# Designing a minibinder against a Flavobacteriales thiol:disulfide interchange protein

This site poses a problem of charge. The target, a thiol:disulfide interchange protein from Flavobacteriales (possibly one domain of it), presents a helical face crowded with glutamates, bordered by proline- and glycine-containing patches. A binder must accommodate carboxylates that are costly to pull out of water while also fitting less polar surface and exposed backbone. All structures and binding effects here were computed, not measured, and are at best informed guesses.

Target sequence: MKKLILGVALCVATMGFSQKTMPSMKLKSLQGKTFSLTDGFNEKDRFYIFSFWATWCVPCIEELESFNELKEDWASKLNYQIVPVSIDDSRGARRIKPLVNGKGWEYDPILLDSNQALKRKLGIANPPYLVIVKNGEVIKTLSGMEPGGAERLLQELSEMK

Starting binder, 63 residues: SAYNSIDYYDVSFLTPEQRERLKETFKTKEGRREVGRMRREYRLQGMSYKEAQRKAILDYLAR

Backbone model:
Amino acid sequence: MKKLILGVALCVATMGFSQKTMPSMKLKSLQGKTFSLTDGFNEKDRFYIFSFWATWCVPCIEELESFNELKEDWASKLNYQIVPVSIDDSRGARRIKPLVNGKGWEYDPILLDSNQALKRKLGIANPPYLVIVKNGEVIKTLSGMEPGGAERLLQELSEMK
Amino acid sequence: SAYNSIDYYDVSFLTPEQRERLKETFKTKEGRREVGRMRREYRLQGMSYKEAQRKAILDYLAR
Repeated sequence: MKKLILGVALCVATMGFSQKTMPSMKLKSLQGKTFSLTDGFNEKDRFYIFSFWATWCVPCIEELESFNELKEDWASKLNYQIVPVSIDDSRGARRIKPLVNGKGWEYDPILLDSNQALKRKLGIANPPYLVIVKNGEVIKTLSGMEPGGAERLLQELSEMK
Repeated sequence: SAYNSIDYYDVSFLTPEQRERLKETFKTKEGRREVGRMRREYRLQGMSYKEAQRKAILDYLAR
């Protein structure tokens, strides 16, 4: 019995490097605009750091607090943008604006994944979770963040070509 | 408009006078950023988030 598996194996070989991209989805922002996850975040050679968080997630809040504090020091050192993505449901999402204003966070946009469709599509179990995108490709993901992790990430990205 | 940002922090260890001074500090980006920088340094030294934040606030107000 002769098996013609060679052609199938060649098709599998051409898939050897999965090119992960953000889903072709649109999300509303806290600021009232609609963003395509691809077309809205596609400046060449800019790192987009999608930060999955919720108002009930204390370590997420610390991480975003750290990124907000680092912004002025790093704005001239790295071409990047932090894009917070809240997984709060519609009721919980009402807590986002008071928290952001009270802490003086300067993120724009803050995206709303209120039905958690994006979280599920990416297989994200628990925040904090980071998805780093450059030139349309997911180049890195991080589950959880250690003390000092926000600045270590920015330093790592600044050392990439 | 003034942000009442200290409502999102544990300030139970401060006197009423210290709370007012912290409110003034947190009205500006520079004040929040400086306290935050001190907290991040203490975090790197192995303090918990709560301990680092408390120490950063106290050290800033002692200036």

At the start, the binder's second helix directed Lys29, Arg33, Arg39, Arg40 and Arg43 toward the target's acids, including Glu62, Glu65, Glu69, Glu72 and Glu106. Binder Tyr9 and Tyr49 hydrogen-bonded to target Glu65, and Tyr8, in the binder's N-terminal loop, lay against target Pro98, Leu99, Gly102 and Lys103. Each trial was made on, and compared with, the best design so far, called the current lead.

## Trial 1: G36R/L44R/Y49F

G36R/L44R/Y49F was expected to hurt binding badly, and the variant could not be placed reliably. In the binder's second helix, Gly36 had grazed target Glu69, and Leu44 had grazed Pro147 and Gly148. Arginines may have crowded those spots, while phenylalanine lacked the hydroxyl that Tyr49 offered to target Glu65. No single edit could be blamed.

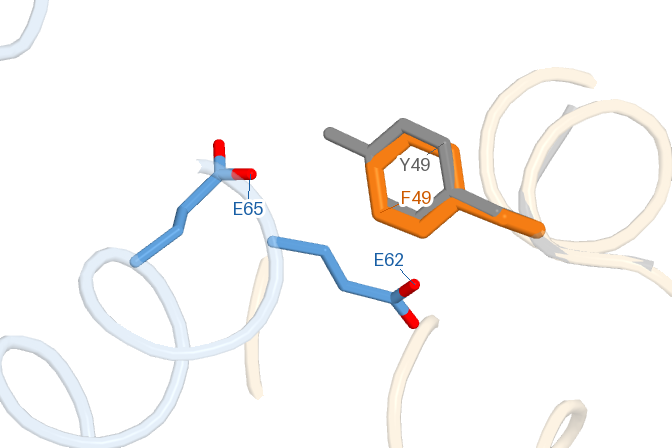
Y49F near target Glu62 and Glu65, with the variant overlaid on the earlier design's pose, the old side chain gray, the new one orange and target residues blue. In every panel, a dashed line is a polar contact in that particular model; only those that persist from model to model count as bonds in the text.

## Trial 2: K29R

K29R was expected to hurt, despite preserving the charge. Binder Lys29 had formed salt bridges with target Glu72 and Glu106, whereas arginine kept only Glu106. Lysine's compact ammonium group probably fitted between these acids better than a broad, flat guanidinium.

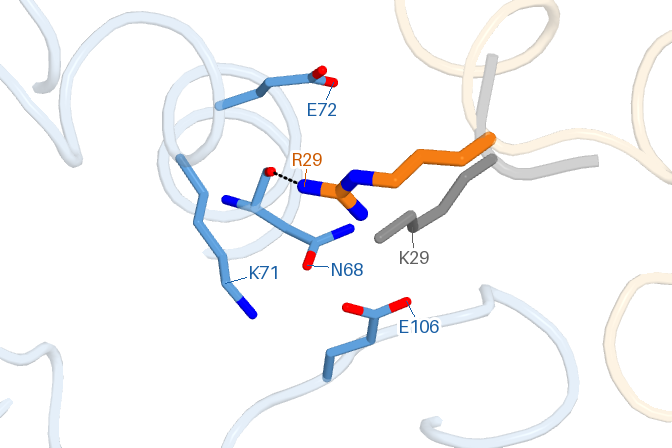
K29R with target Asn68, Lys71, Glu72 and Glu106.

## Trial 3: L44V

L44V was expected to help, and it became the current lead. Binder Leu44 had brushed the target loop at Pro147 and Gly148, and valine brushed only Gly148. A shorter side chain may have let the helix settle more comfortably, but such faint contacts did not explain the gain.

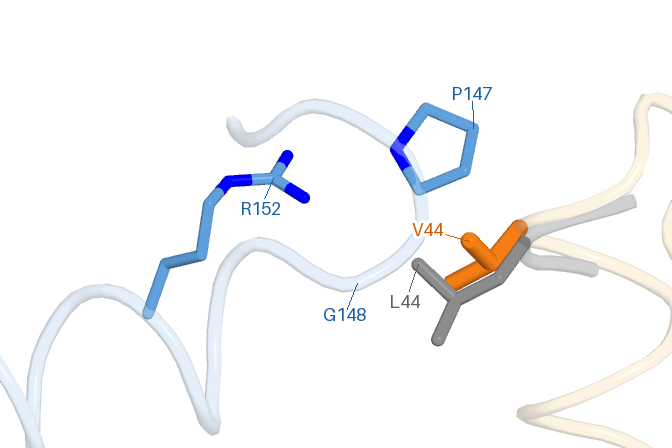
L44V beside target Pro147, Gly148 and Arg152.

## Trial 4: N4S/R40H/V44I

N4S/R40H/V44I was expected to hurt severely and yielded no dependable binding pose. Binder Arg40 had paired with target Glu69 and rested against Ser66 and Leu70, a role that a shorter, mostly neutral histidine would struggle to fill. Binder Asn4 and Val44 had been only marginally in contact, making R40H the likeliest cause, though it was not isolated.

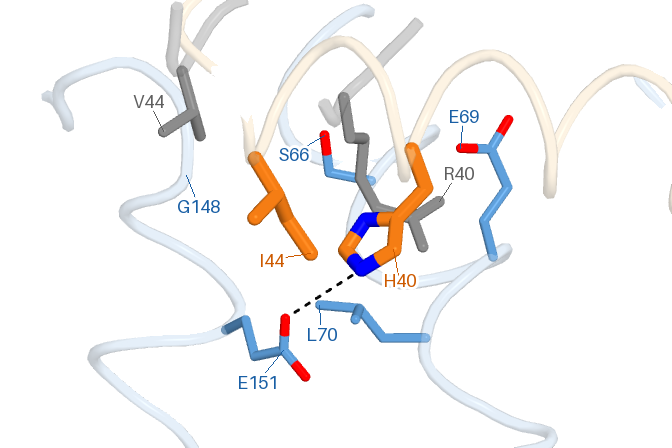
R40H and V44I with target Ser66, Glu69, Leu70, Gly148 and Glu151.

## Trial 5: Y3L/S5F/K29Q

A large loss was predicted for Y3L/S5F/K29Q, whose position on the target was uncertain. Neutral glutamine could not reproduce binder Lys29's salt bridges to target Glu72 and Glu106. The loop edits put hydrophobic groups where Tyr3 and Ser5 had skimmed target Gly102, and they may also have contributed.

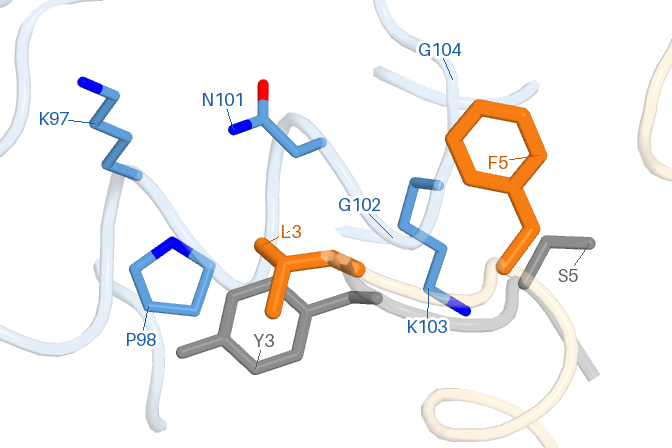
Y3L and S5F near target Lys97, Pro98, Asn101, Gly102, Lys103 and Gly104.

## Trial 6: T25V/G36W/V44L

T25V/G36W/V44L was also expected to hurt greatly, with no trustworthy complex emerging. Thr25, in the binder's first helix, had made no consistent target contact, and V44L undid the earlier gain. Tryptophan may have been too bulky where binder Gly36 approached target Glu69, although the combination left this unproven.

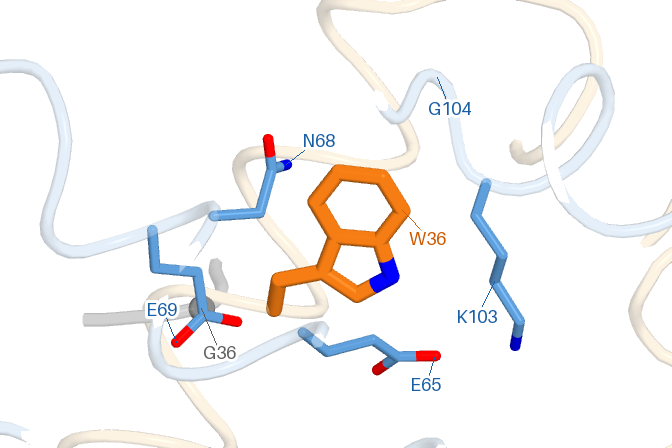
G36W among target Glu65, Asn68, Glu69, Lys103 and Gly104.

## Trial 7: R43D

R43D was expected to hurt. Binder Arg43 had formed a salt bridge with target Glu62 and leaned on Pro147, while aspartate lay against Pro147 and Gly148 without that bridge. Other contacts vanished too: binder Arg39 and Tyr49 let go of target Glu65, and binder Arg40 left target Ser66. The effect thus spread beyond the edited position, though which changes mattered was unclear.

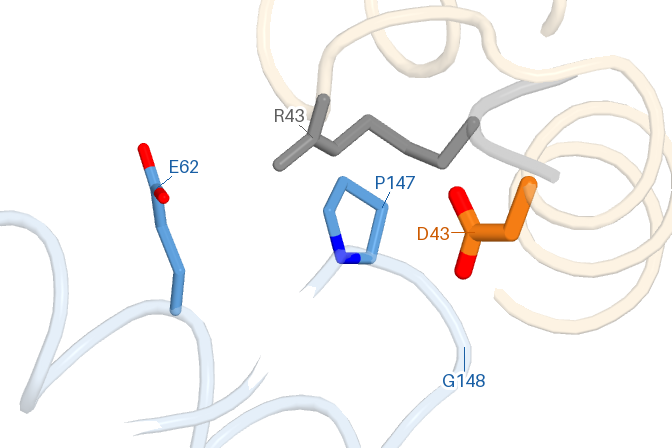
R43D with target Glu62, Pro147 and Gly148.

## Trial 8: S5R

S5R was expected to make little difference. Where binder Ser5 had skimmed target Gly102, arginine reached along Asn101 to Gly104 but touched them only lightly. Binder Lys29 also stopped packing against target Glu106. The added reach brought no firm interaction, and serine stayed.

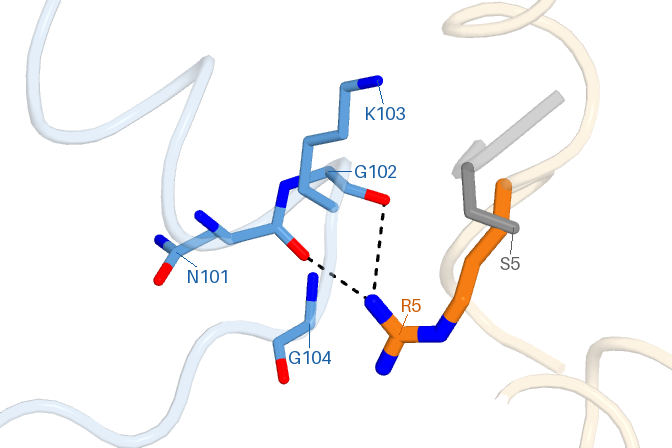
S5R alongside target Asn101, Gly102, Lys103 and Gly104.

## Trial 9: S1G

Predicted binding was essentially unchanged by S1G, which was not kept. The binder's terminal serine had only grazed target Asn101, and glycine made no lasting contact, so there was apparently little to lose.

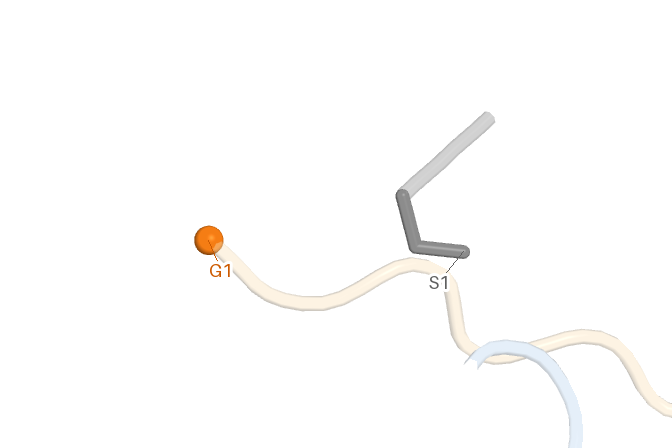
S1G, with the old binder overlaid on the new pose and no target residue near enough to draw.

## Trial 10: Y49L

Y49L was expected to hurt substantially. Leucine, in the binder's third helix, still rested on target Glu62 but could not replace Tyr49's hydrogen bond to Glu65. Binder Arg39 also lost its salt bridge to target Glu65, and binder Lys29 its packing on target Glu106. A purely aliphatic group seemed a poor neighbour for these carboxylates.

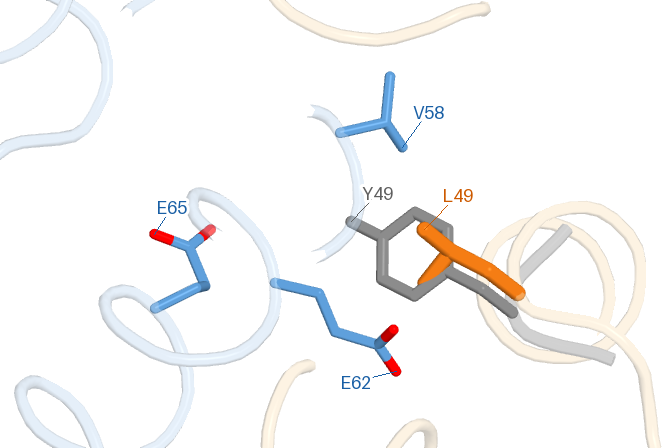
Y49L with target Val58, Glu62 and Glu65.

## Trial 11: Y3V/K29Y/R43D

For Y3V/K29Y/R43D, the prediction was a steep decline and no credible pose. The variant removed the binder charges that paired with target Glu72, Glu106 and Glu62, while Tyr3 had scarcely met the target. R43D had already been unfavorable alone, and losing Lys29 plausibly added to the damage.

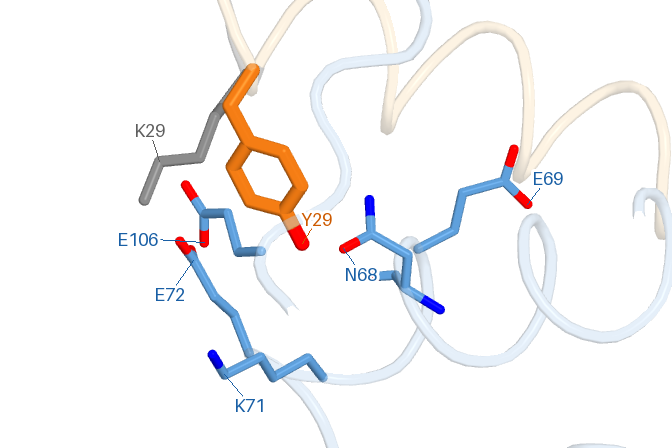
K29Y near target Asn68, Glu69, Lys71, Glu72 and Glu106, with the variant overlaid on the earlier design's pose.

## Trial 12: Y49E

Y49E was expected to hurt, though less than Y49L. Glutamate stayed against target Glu62, but both the tyrosine's hydrogen bond and binder Arg39's salt bridge to target Glu65 disappeared. With polar and nonpolar replacements both falling short, tyrosine's combination of a broad ring and a neutral hydroxyl seemed the better match.

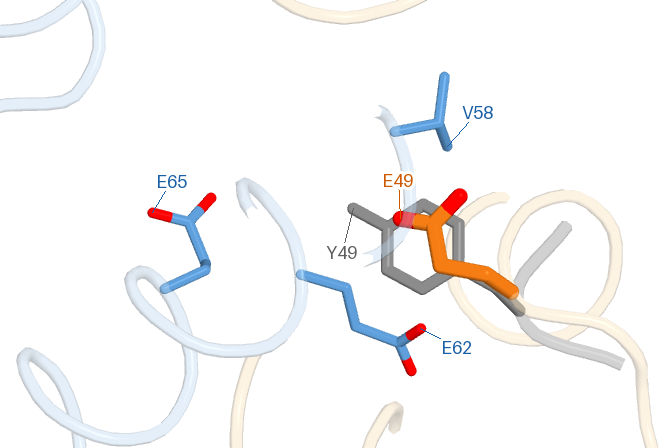
Y49E with target Val58, Glu62 and Glu65.

## Trial 13: R43E

R43E was expected to help, and it joined L44V in the current lead. Binder Glu43 kept the packing on target Pro147 but gave up the salt bridge to Glu62. As with R43D, binder Arg39 and Tyr49 lost their bonds to target Glu65, and binder Arg40 its contact with target Ser66.

Nearly the same losses thus accompanied opposite outcomes, so the contacts did not explain the gain. Glutamate favors helices more than aspartate does and holds its charge farther from the backbone. It may also have eased repulsion within the binder's arginine-rich helix.

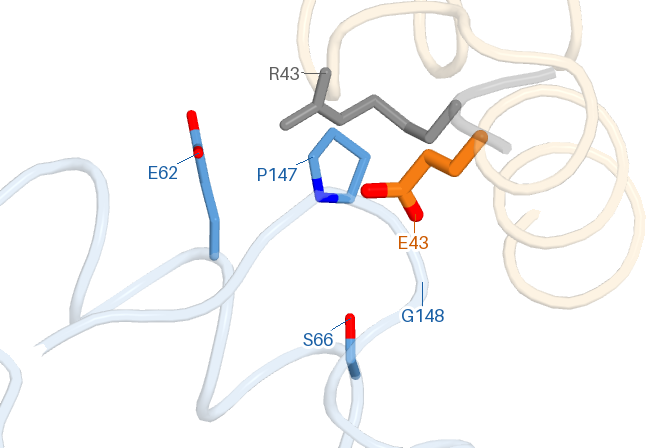
R43E with target Glu62, Ser66, Pro147 and Gly148.

## Trial 14: Y8V/R39K/E43V

Y8V/R39K/E43V was expected to hurt heavily, and the binder found no convincing placement. Binder Tyr8 had covered target Pro98, Leu99, Gly102 and Lys103 and hydrogen-bonded to the Pro98 backbone, which valine's small side chain could hardly match. Lysine may also have disturbed binder Arg39's bonds to target Ser66 and Glu69, and the favorable Glu43 was removed. These effects could not be separated.

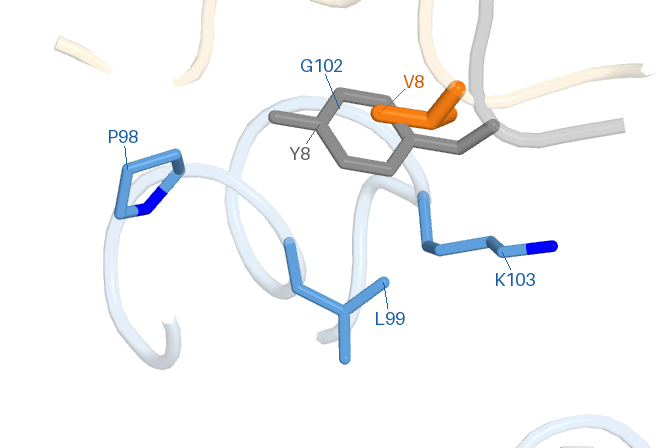
Y8V with target Pro98, Leu99, Gly102 and Lys103.

## Trial 15: R33E/G36V/R40Y

Binding was predicted to suffer greatly with R33E/G36V/R40Y, which left the pose unresolved. Binder Arg33 had paired with target Glu72 and Asp73, so glutamate would bring like charges together. Tyrosine could not supply binder Arg40's salt bridge to target Glu69, and valine added bulk near that same acid. Any of these could have contributed.

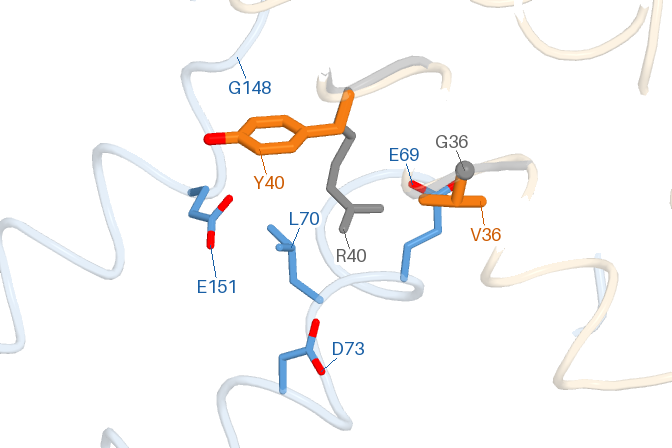
R40Y and G36V with target Glu69, Leu70, Asp73, Gly148 and Glu151, the variant overlaid on the earlier design's pose.

## Trial 16: S1N/Y3E/S5R

S1N/Y3E/S5R was expected to help, and all three edits were carried forward. Binder position 1 had no stable target contact before or after, and Glu3 gave up Tyr3's packing on target Asn101. Binder Ser5 had by then gained a backbone hydrogen bond to target Gly102. Arg5 instead hydrogen-bonded to the backbone of target Asn101 and Gly102 and lay against Gly102 and Lys103.

Carbonyls exposed at a helix end suit a positively charged donor. Yet S5R alone had been neutral in an earlier lead, so any benefit from it probably depended on the neighbouring edits or on R43E.

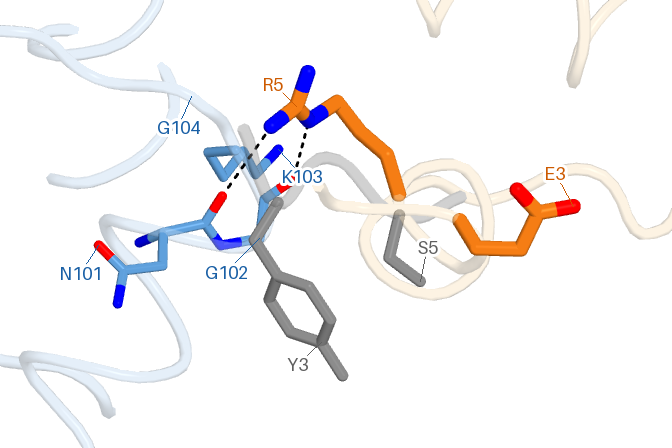
S5R and Y3E near target Asn101, Gly102, Lys103 and Gly104.

## Trial 17: S48H

S48H was expected neither to help nor to hurt, and it was not kept. Histidine, in a binder loop, settled against target Pro147, which serine had only brushed. Extra contact at this edge apparently added little.

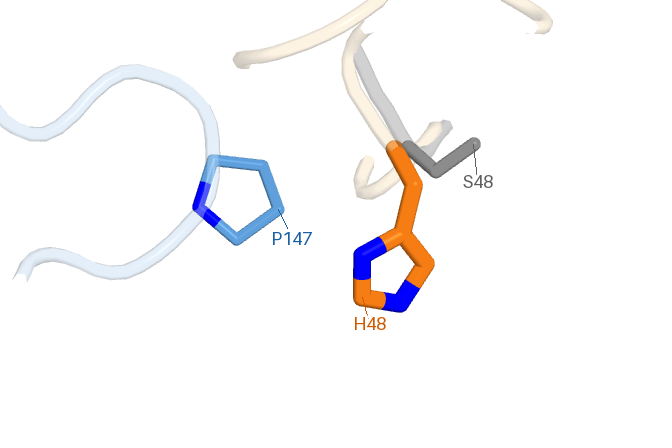
S48H beside target Pro147.

## The final design

The best design came from trial 16 and carried S1N/Y3E/S5R/R43E/L44V. It was predicted to bind far better than the start, with a confidently modelled interface.

Final sequence: NAENRIDYYDVSFLTPEQRERLKETFKTKEGRREVGRMRREYEVQGMSYKEAQRKAILDYLAR

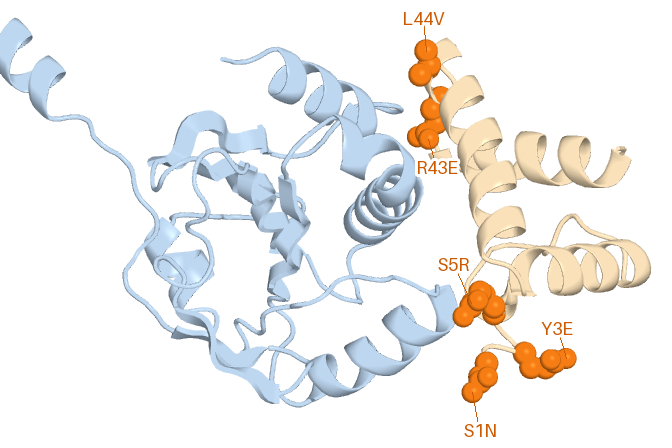
The whole final complex, with the target pale blue, the binder pale orange and side chains that differ from the start as orange spheres.

## What this target wants

The predictions favored positive side chains facing the target's central acids: binder Lys29 for Glu72 and Glu106, Arg33 for Glu72, and Arg39 and Arg40 for Glu69. Lysine outperformed arginine at position 29, whereas evidence for the three arginines came only from their contacts and from combined edits.

Binder tyrosines carried much of the rest, with Tyr8 on the target's Pro98 patch, Tyr9 against Glu65 and Lys103, and Tyr49 on Glu62. Tyr49 beat both leucine and glutamate, although the final design no longer had its hydrogen bond to Glu65. Binder Arg5, alongside Asn1 and Glu3, supplied a donor for the target backbone at Asn101 and Gly102.

Near target Pro147 and Gly148, the predictions favored glutamate over arginine or aspartate at binder position 43, and valine over leucine at 44. An acidic target therefore did not call for positive charge everywhere. The predictions argued against stripping the central charges, shrinking Tyr8, replacing Tyr49 or enlarging Gly36, though Tyr8 and Gly36 were only ever changed together with other residues.